# Side-chain changes at a nanobody interface with aldose 1-epimerase

The nanobody described here covers a surface of Microbacterium aldose 1-epimerase formed by loops, strands and a stretch of helix, where charged side chains lie among nonpolar ones. All structures and outcomes come from computational prediction, and no affinity has been measured.

Target sequence: MTALSFGAIDLADGARANSLRGAEEWLHQPVGERTPTDFTATSLGGWDEMLPTIDACRVPRGNGFEEWGDHGEAWNRRWAGDGGSHAVEVDGMTLRRRIHHDSTGARLDYSLTSDEVRPVQWAAHPQFIWTPGTIIELGAAAPWRRVYPTDMTRVIEADNDPAALLDSLAGAKWWSTTPIDRIVLRRPDRTGLRVSWDAESLPCVALWIDPGTFASAPVIAIEPALTPYDSLADAVEAGAAPTVGPGRPLSWWLHLEEIG

Starting nanobody: EVQLVESGGGLVKPGGSLRLSCAASGFTLSDYSMAWFRQAPGKEREFVSKINNAGVTEYADSVKGRFTISRDNAKNSLYLQMNSLRAEDTAVYYCARIKYILFGYELIWGQGTLVTVSS

This is the structural model for those sequences.
């Protein structure tokens, strides 16, 4: 029985370019056309892009519906480019990603354009291996909404004690309910990773904390996003989906910084 | 007017099976996320299963592998097939339509149908 369905980033692994100067090797380099394949059943490189949805859904378009597959269409398509600059085409939308290295870490710049006005969700999906004693620092206390496993009858607010959060959040997916602009993963030896982002464009973040159910090791995914809904259809229904269109591009950035 | 009417509840022995139905009127069921919830005596109503407008399903851990949510678009109906029933599955079961709104969701509930699992 294989528990793995996607890759994971181990910052302590020297064989996997574990400095931020090798961060390009984490980034998804999909090689196929879209298939109706479950995202969690596909071996991936540990950092993927989800566009234009996270959950499979149908979105109204004209007199019918536009169907989007699980975790969208960017992870399962070939990106064009080289080095740190890549682009992918998704049904008239073009997502461009450029990584820059500097003395503080790695910066990823994103640009999304479209031939037509479209609602979109985008989220990053880097999965980081964590070890016992790792804590997550959220910057400021904020309530979090559990979205998986679904309980739908109430909002569950996450504890704001960083030392307890991984235990209380494990086995679940959470969305921030207010803007935050960074998260730090810190290990007991004082080393860690700060992930920060363009909170004006990315007003929310999801946390997926897998204690080893899907991956061969415990992982945490830190998912800054355009809207706090996994389904683009739900975001549209809620009036929370941003749009992209001709002359109306969207841009945002992420920054990764080694700590300690 | 939006209405959800559940049926199919009853008394069943442990290990048995039941199939619940939820007839929807006033809206097209397949356009929305739909869910089953249950409420045992003295407990809070809890999530059981959900199906979204693309047919993607989710289940509470306590029922995974035993329960199957499905829908029949021609009959505008939602179903819950419950197999390998246990005493802890005893509850009133509710069909719900999920309406997502800014910063959350609203649920539109059916009347409920009682399932009793007892030897």
């Amino acid at each position: 029985m294989t528990a793995l369905s996607f890759g994971a980033i181990d910052l302590a692994d020297g064989a996997r370019a574990n400095s931020l100067r090798g961060a390009e090797e984490w980034l998804h380099q999909p090689v196929g056309e879209r298939t109706p394949t479950d995202f969690t059943a596909t071996s991936l490189g540990g950092w993927d892009e989800m566009l234009p949805t996270i959950d499979a859904c149908r979105v109204p378009r004209g007199n019918g519906f536009e169907e989007w597959g699980d975790h969208g269409e960017a992870w399962n398509r070939r990106w064009a480019g080289d080095g740190g600059s890549h682009a992918v085409e998704v049904d008239g939308m073009t997502l461009r990603r450029r990584i820059h290295h500097d003395s503080t870490g790695a910066r990823l710049d994103y640009s999304l354009t479209s031939d037509e006005v479209r609602p979109v969700q985008w989220a990053a999906h880097p999965q980081f291996i964590w070890t016992p004693g790792t804590i997550i620092e959220l910057g400021a206390a904020a309530p979090w909404r559990r979205v998986y496993p679904t309980d739908m009858t109430r909002v569950i607010e996450a504890d704001n004690d960083p030392a307890a959060l991984l235990d209380s959040l494990a086995g679940a997916k959470w969305w921030s309910t207010t803007p935050i602009d960074r998260i730090v993963l810190r290990r007991p030896d004082r080393t860690g990773l700060r992930v920060s982002w363009d909170a004006e464009s990315l007003p929310c973040v999801a946390l997926w904390i897998d204690p080893g159910t899907f991956a061969s090791a415990p992982v945490i995914a830190i998912e800054p996003a355009l809207t706090p809904y996994d389904s683009l259809a739900d975001a549209v229904e809620a009036g929370a989906a941003p749009t992209v269109g001709p002359g109306r591009p969207l841009s945002w950035w992420l920054h990764l910084e080694e700590i300690g | 007017e939006v209405q959800l009417v559940e049926s199919g509840g009853g008394l069943v022995k442990p290990g048995g099976s039941l199939r619940l139905s939820c007839a929807a009127s006033g809206f097209t069921l397949s356009d929305y996320s739909m869910a089953w919830f249950r409420q045992a005596p003295g407990k809070e109503r809890e999530f059981v299963s959900k199906i979204n407008n693309a047919g993607v399903t989710e289940y509470a851990d306590s029922v995974k592998g035993r329960f199957t949510i499905s829908r029949d678009n021609a009959k505008n109906s939602l179903y819950l097939q419950m197999n390998s029933l246990r005493a802890e599955d005893t509850a009133v079961y509710y069909c719900a339509r999920i309406k997502y709104i800014l910063f959350g969701y609203e649920l539109i509930w059916g009347q409920g149908t009682l399932v009793t699992v007892s030897s």

Numbering is sequential along each chain and follows no antibody scheme. Mutations are always in the binder, and each mutant is compared with the parent sequence, the best design up to that point.

## Contacts across the three CDRs

The D31Q/I98S/Y100H mutant alters a salt bridge from binder D31 to target R58, the packing of binder I98 on target M152, and a tyrosine that lies against target Y229, D234 and E237. It is predicted to impair binding severely. No reliable pose emerges, and the loss cannot be divided among the removed charge and the two smaller side chains.

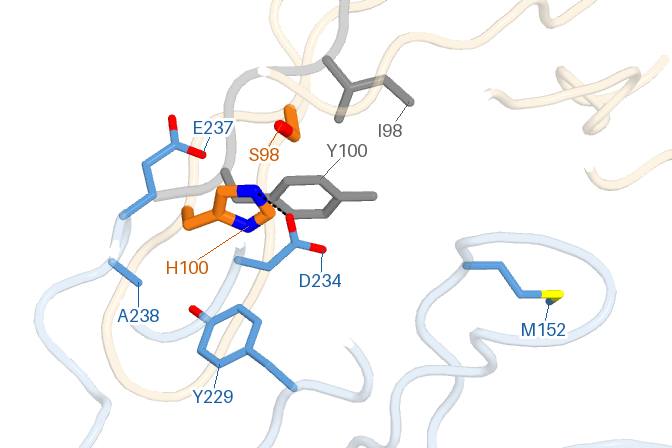
Y100H and I98S near target M152, Y229, D234 and E237, with old side chains in gray, new ones in orange and target residues in blue. Only one of the repeated predictions is pictured each time, with dashes for its possible hydrogen bonds; a bond that most other predictions lack is treated as absent in the text.

In S30D/N52V/F103Y, the original S30 and F103 use their backbones to hydrogen-bond with target R58 and Y229, respectively, while binder N52 bonds to the backbone of target A56. The combination is predicted to impair binding. Valine cannot form a side-chain hydrogen bond, which may contribute, but the complex is too uncertain to show this.

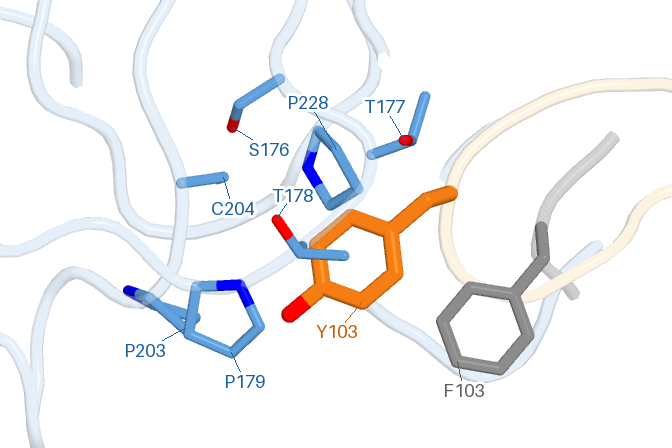
F103Y beside target T177, T178, P179, P203 and P228.

N53D changes an asparagine that rests against target R58 and hydrogen-bonds with it. This mutation is also predicted to impair binding, and leaves the nanobody without a dependable placement. Aspartate lacks the amide's hydrogen-bond donor, which may matter more here than a negative charge near arginine.

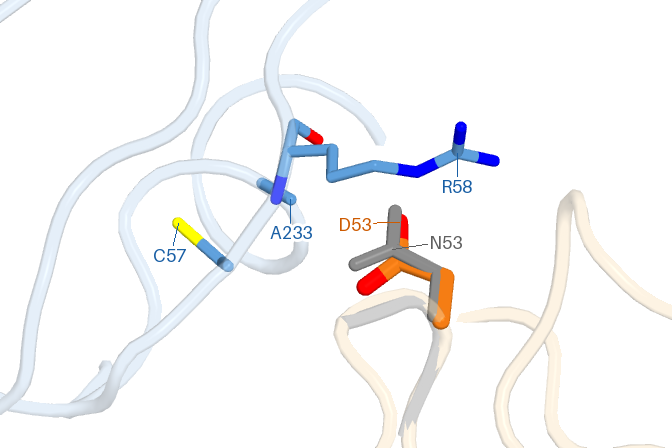
N53D, laid onto the parent's pose, with target C57, R58 and A233.

V56I/E58L/Y105L replaces a valine touching target A56, a glutamate bonded to target T150, and a tyrosine that packs against target M152 and bonds to the backbone there and at T153. Predicted binding is greatly impaired, with no well-defined pose. The two leucines give up polar groups and a ring, which are plausible but unseparated causes.

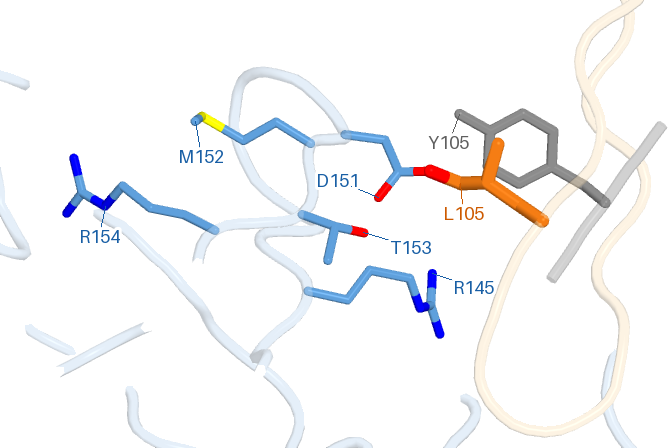
Y105L near target R145, D151, M152 and T153.

## The CDR3 tip and its neighboring loops

L102Y/G104F, still made on the starting sequence, changes a leucine that only grazes target Y229, A238 and A240 and a glycine whose backbone bonds to target Y229. The pair is predicted to improve binding and is carried forward.

Binder Y102 now lies against target A240, binder F104 reaches target V155 and T177, and both backbones bond to target Y229. Between them, binder F103 loses its own bond to that residue and gains packing on target T178 and P179. The added rings probably fill unused surface and reseat the loop, though neither can be credited alone.

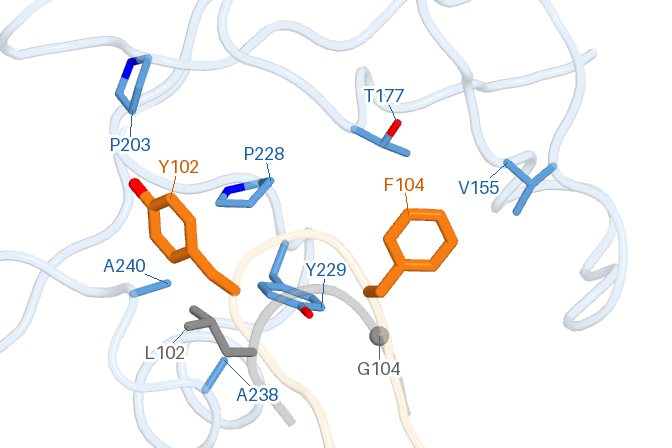
L102Y and G104F with target V155, T177, Y229 and A240.

A54Y/F103Y enlarges an alanine touching target C57 and adds a hydroxyl to a ring seated on target T177, T178, P179 and P228. Binding is predicted to improve, so both mutations enter the parent sequence. Binder Y54 packs against target P60 and A233, with its backbone bonded to target R58. Binder Y103 keeps its seat and adds a hydrogen bond to the backbone of target P203. The gain could come from the broader CDR2 contact, the new CDR3 bond, or both.

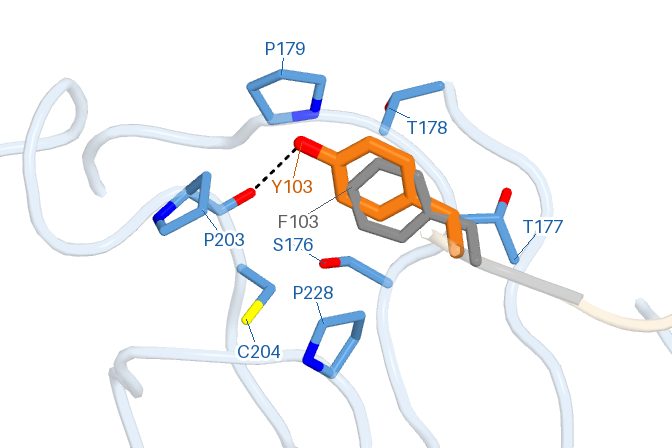
F103Y among target T177, T178, P179, P203 and P228.

S33N/I101W/L107N affects a serine hydrogen-bonded to target E237, an isoleucine whose backbone bonds to target Y229, and a leucine in slight contact with target M152 and T153. The mutant is predicted to impair binding sharply and cannot be placed reliably. Crowding by tryptophan and disruption of the serine's bonds are both possible explanations.

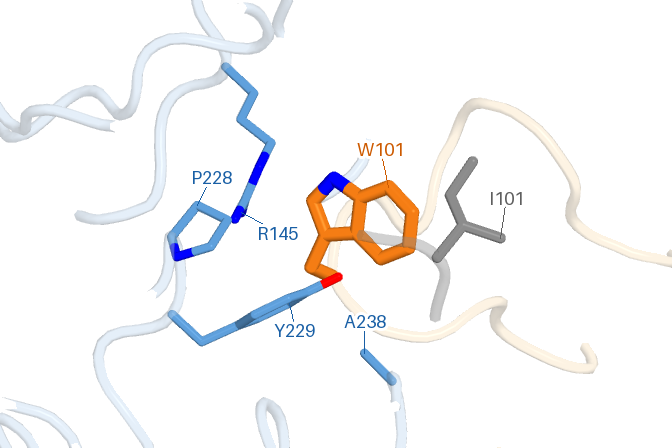
I101W, laid onto the parent's pose, near target R145, P228, Y229 and A238.

Y100M/Y102V/Y105G replaces three binder tyrosines. The first lies on target Y229, D234, E237 and A238, the second on target P203, P228 and A240, and the third on target R145 and M152. A large impairment of binding is predicted, and no convincing complex forms. Removing three rings at once probably strips CDR3 of much of its packing surface.

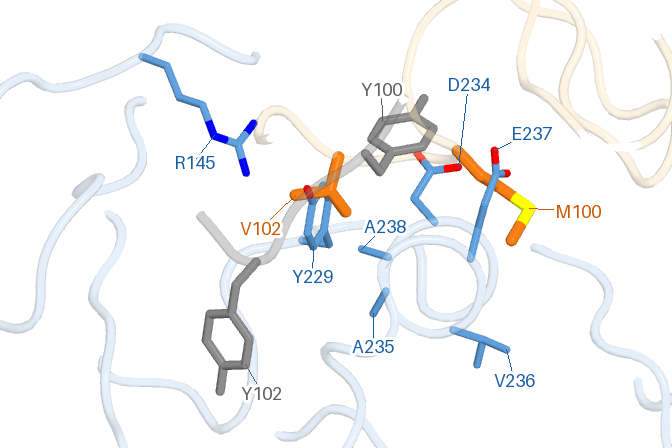
Y100M and Y102V, laid onto the parent's pose, with target Y229, D234, E237 and A238.

Y103H/F104W exchanges the ring on target T177, T178, P179 and P228 and its neighbor on target R145 and V155. It is predicted to impair binding strongly, leaving the pose unresolved. Both replacements are aromatic, which suggests that ring size or polarity matters at one or both positions.

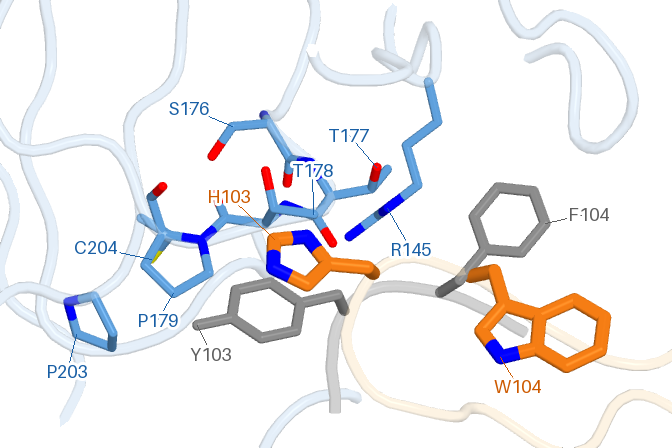
Y103H and F104W, laid onto the parent's pose, near target R145, T177, P179 and P203.

## CDR2 and the flanks of CDR3

V56D replaces a valine that has no steady target contact in the current parent sequence. The mutation is predicted to improve binding and is retained. Binder D56 packs against target C57, bonds to the backbone of target R58 and forms a salt bridge with its side chain. Elsewhere, binder Y102 regains a backbone bond to target Y229. As the only change, aspartate accounts for the gain, probably by giving an idle position polar partners.

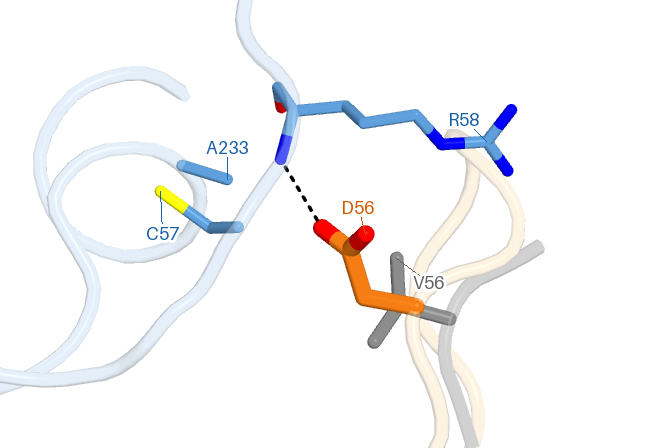
V56D beside target C57, R58 and A233.

In I101V/Y103M/L107V, the original isoleucine bonds through its backbone to target Y229, the tyrosine occupies the target's threonine and proline patch, and the leucine now rests on target M152. Together the mutations are predicted to impair binding severely. Binder V101 has no steady contact, while binder V107 still touches target M152. Binder M103 contacts target T177, C204 and P228 but no longer T178, P179 or P203, and binder Y102 leaves target P228. A flexible chain may cover this patch less well than a ring.

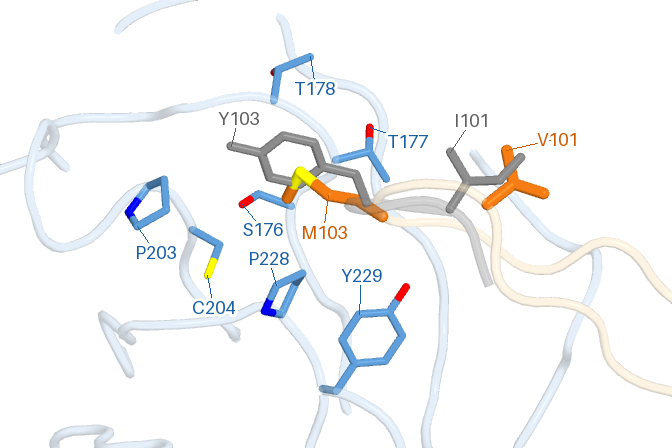
Y103M and I101V with target T177, C204, P228 and Y229.

D56Y/Y102W changes the aspartate paired with target R58 and the tyrosine lying on target P228 and A240. Here the prediction is a heavy impairment of binding. Binder Y56 contacts target A56 and C57 without the salt bridge. Binder W102 sits on target P203 and A240, losing the P228 contact and the backbone bond to Y229, and binder Y54 leaves target A233. The added bulk apparently fails to make up for the lost interactions.

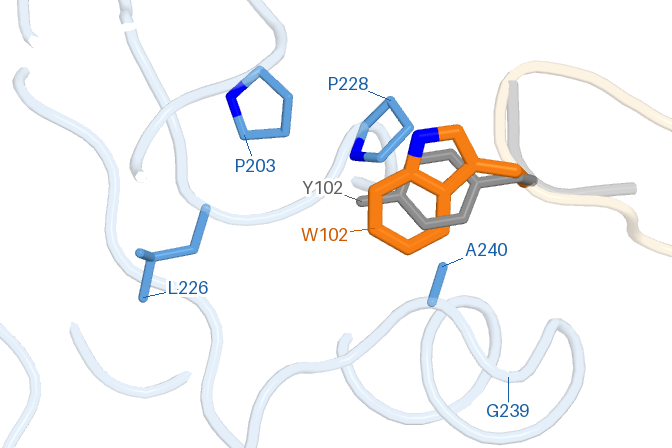
Y102W near target P203, L226, P228 and A240.

I101V alone shortens the residue whose backbone bonds to target Y229. It is predicted to leave binding essentially unchanged, and the parent sequence is kept. Valine preserves that bond, although binder Y102 loses its own. This position seems to act mainly through its backbone, so the loss with I101V/Y103M/L107V more likely reflects the other two mutations or the combination.

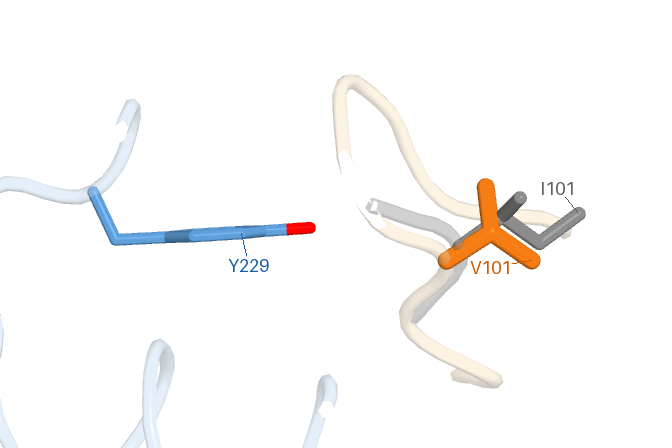
I101V beside target Y229.

Y32E/L107V alters a CDR1 tyrosine that brushes target E237 and the leucine on target M152. The pair is predicted to impair binding greatly. Both new residues keep those contacts, so the local packing does not explain the result. Farther away, binder D56 loses its packing on target C57 and its bond to the R58 backbone, and binder Y54 leaves target A233. Binder E44 pairs with target R146 but approaches the like-charged D167. These scattered changes may indicate a shift of the whole nanobody.

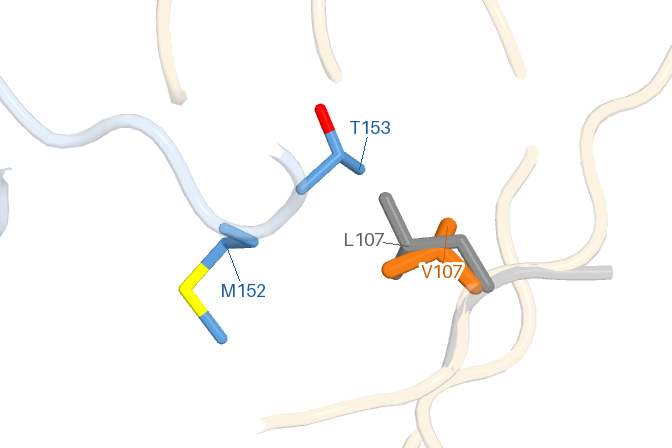
L107V with target M152 and T153.

## The target's proline patch and methionine loop

N53G/Y103R replaces an asparagine that now only skims target E237 and the tyrosine on target T177, T178, P179 and P228. Binding is predicted to be strongly impaired, and no trustworthy pose results. A charged, flexible arginine probably suits this uncharged patch poorly, though glycine may also loosen CDR2.

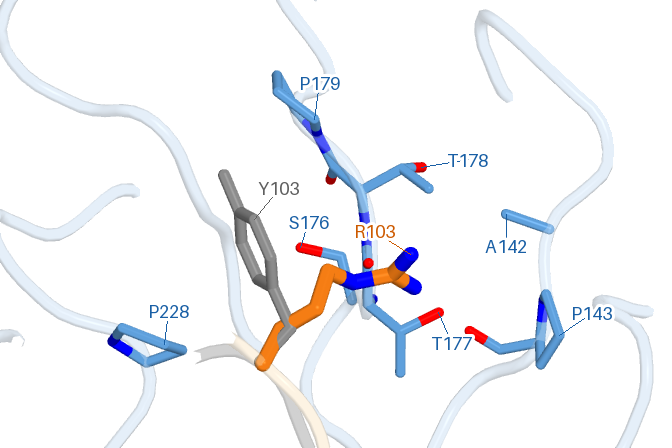
Y103R, laid onto the parent's pose, near target P143, T177, P179 and P228.

Y105N puts a small amide in place of the ring lying against target R145 and M152. On its own, it is predicted to impair binding severely. The complex is too uncertain to assign new contacts, but the likely cause is the loss of a flat surface against the methionine.

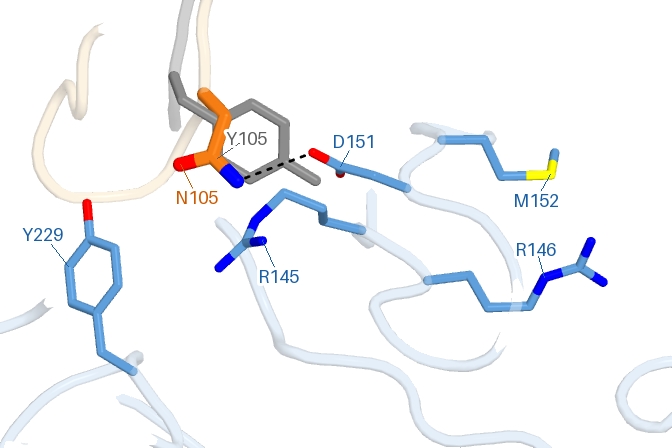
Y105N near target R145, D151, M152 and Y229.

I101T/Y103F/Y105H changes the isoleucine bonded through its backbone to target Y229, the tyrosine bonded to the backbone of target P203, and the tyrosine on target R145 and M152. This mutant is predicted to improve binding and becomes the parent sequence.

Binder T101 keeps the backbone bond, and binder F103 keeps its packing without the bond to target P203, suggesting that the hydroxyl is dispensable. Binder H105 packs against target M152 and bonds to its backbone, so histidine may supply the flat ring that asparagine lacks. Binder Y102 loses its bond to target Y229. The contacts do not reveal which mutation produces the gain.

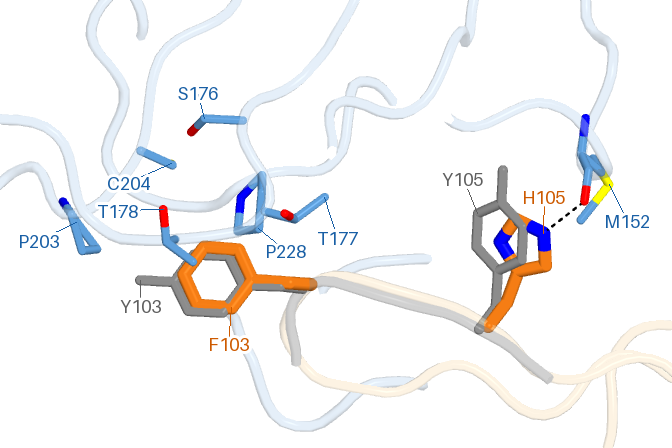
Y103F and Y105H with target M152, T177, P203 and P228.

## What the target wants from a binder

The best design overall carries A54Y/V56D/I101T/L102Y/G104F/Y105H, with position 103 back at its original phenylalanine. It is predicted to bind far better than the starting nanobody, and its interface is modelled with confidence.

Final nanobody: EVQLVESGGGLVKPGGSLRLSCAASGFTLSDYSMAWFRQAPGKEREFVSKINNYGDTEYADSVKGRFTISRDNAKNSLYLQMNSLRAEDTAVYYCARIKYTYFFHELIWGQGTLVTVSS

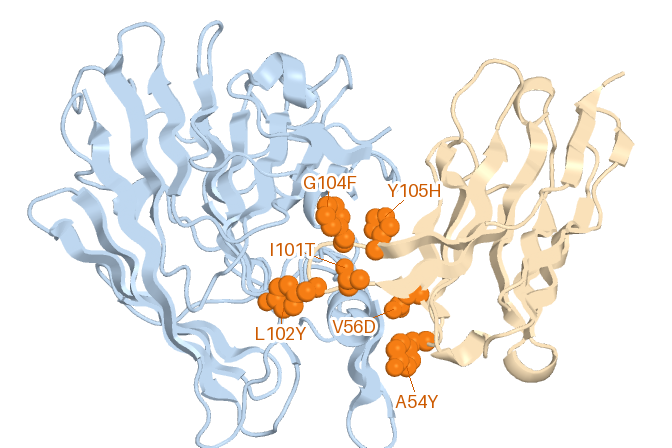
The final complex, with the target in pale blue, the binder in pale orange and side chains that differ from the start as orange spheres.

The predictions favor a CDR3 rich in rings. Binder Y100 covers target Y229 and the helix bearing D234, E237 and A238, binder Y102 lies on target P203, P228 and A240, and binder F104 meets target R145, V155 and T177. Phenylalanine or tyrosine at binder position 103 suits the threonine and proline patch. Binder position 105 accepts tyrosine or histidine against target M152, which binder F37, F47, I98 and L107 also surround. Backbone bonds to target R145 and Y229 hold the loop, and binder position 101 can make its bond with isoleucine, valine or threonine.

In CDR2, the predictions favor aspartate at position 56 beside target C57 and R58, although its salt bridge is absent from the final model. They also support tyrosine at position 54, which finishes against target P60 and F65 but is never tested alone. Further polar links join binder S33, K50 and E58 to target E237, D234 and T150, respectively.

The clearest mutations to avoid are N53D and Y105N, each predicted to impair binding by itself. Evidence from combined mutations is less certain, but it argues against replacing binder Y100, placing histidine, methionine or arginine at position 103, introducing tryptophan at 101, 102 or 104, or exchanging L107 for valine or asparagine.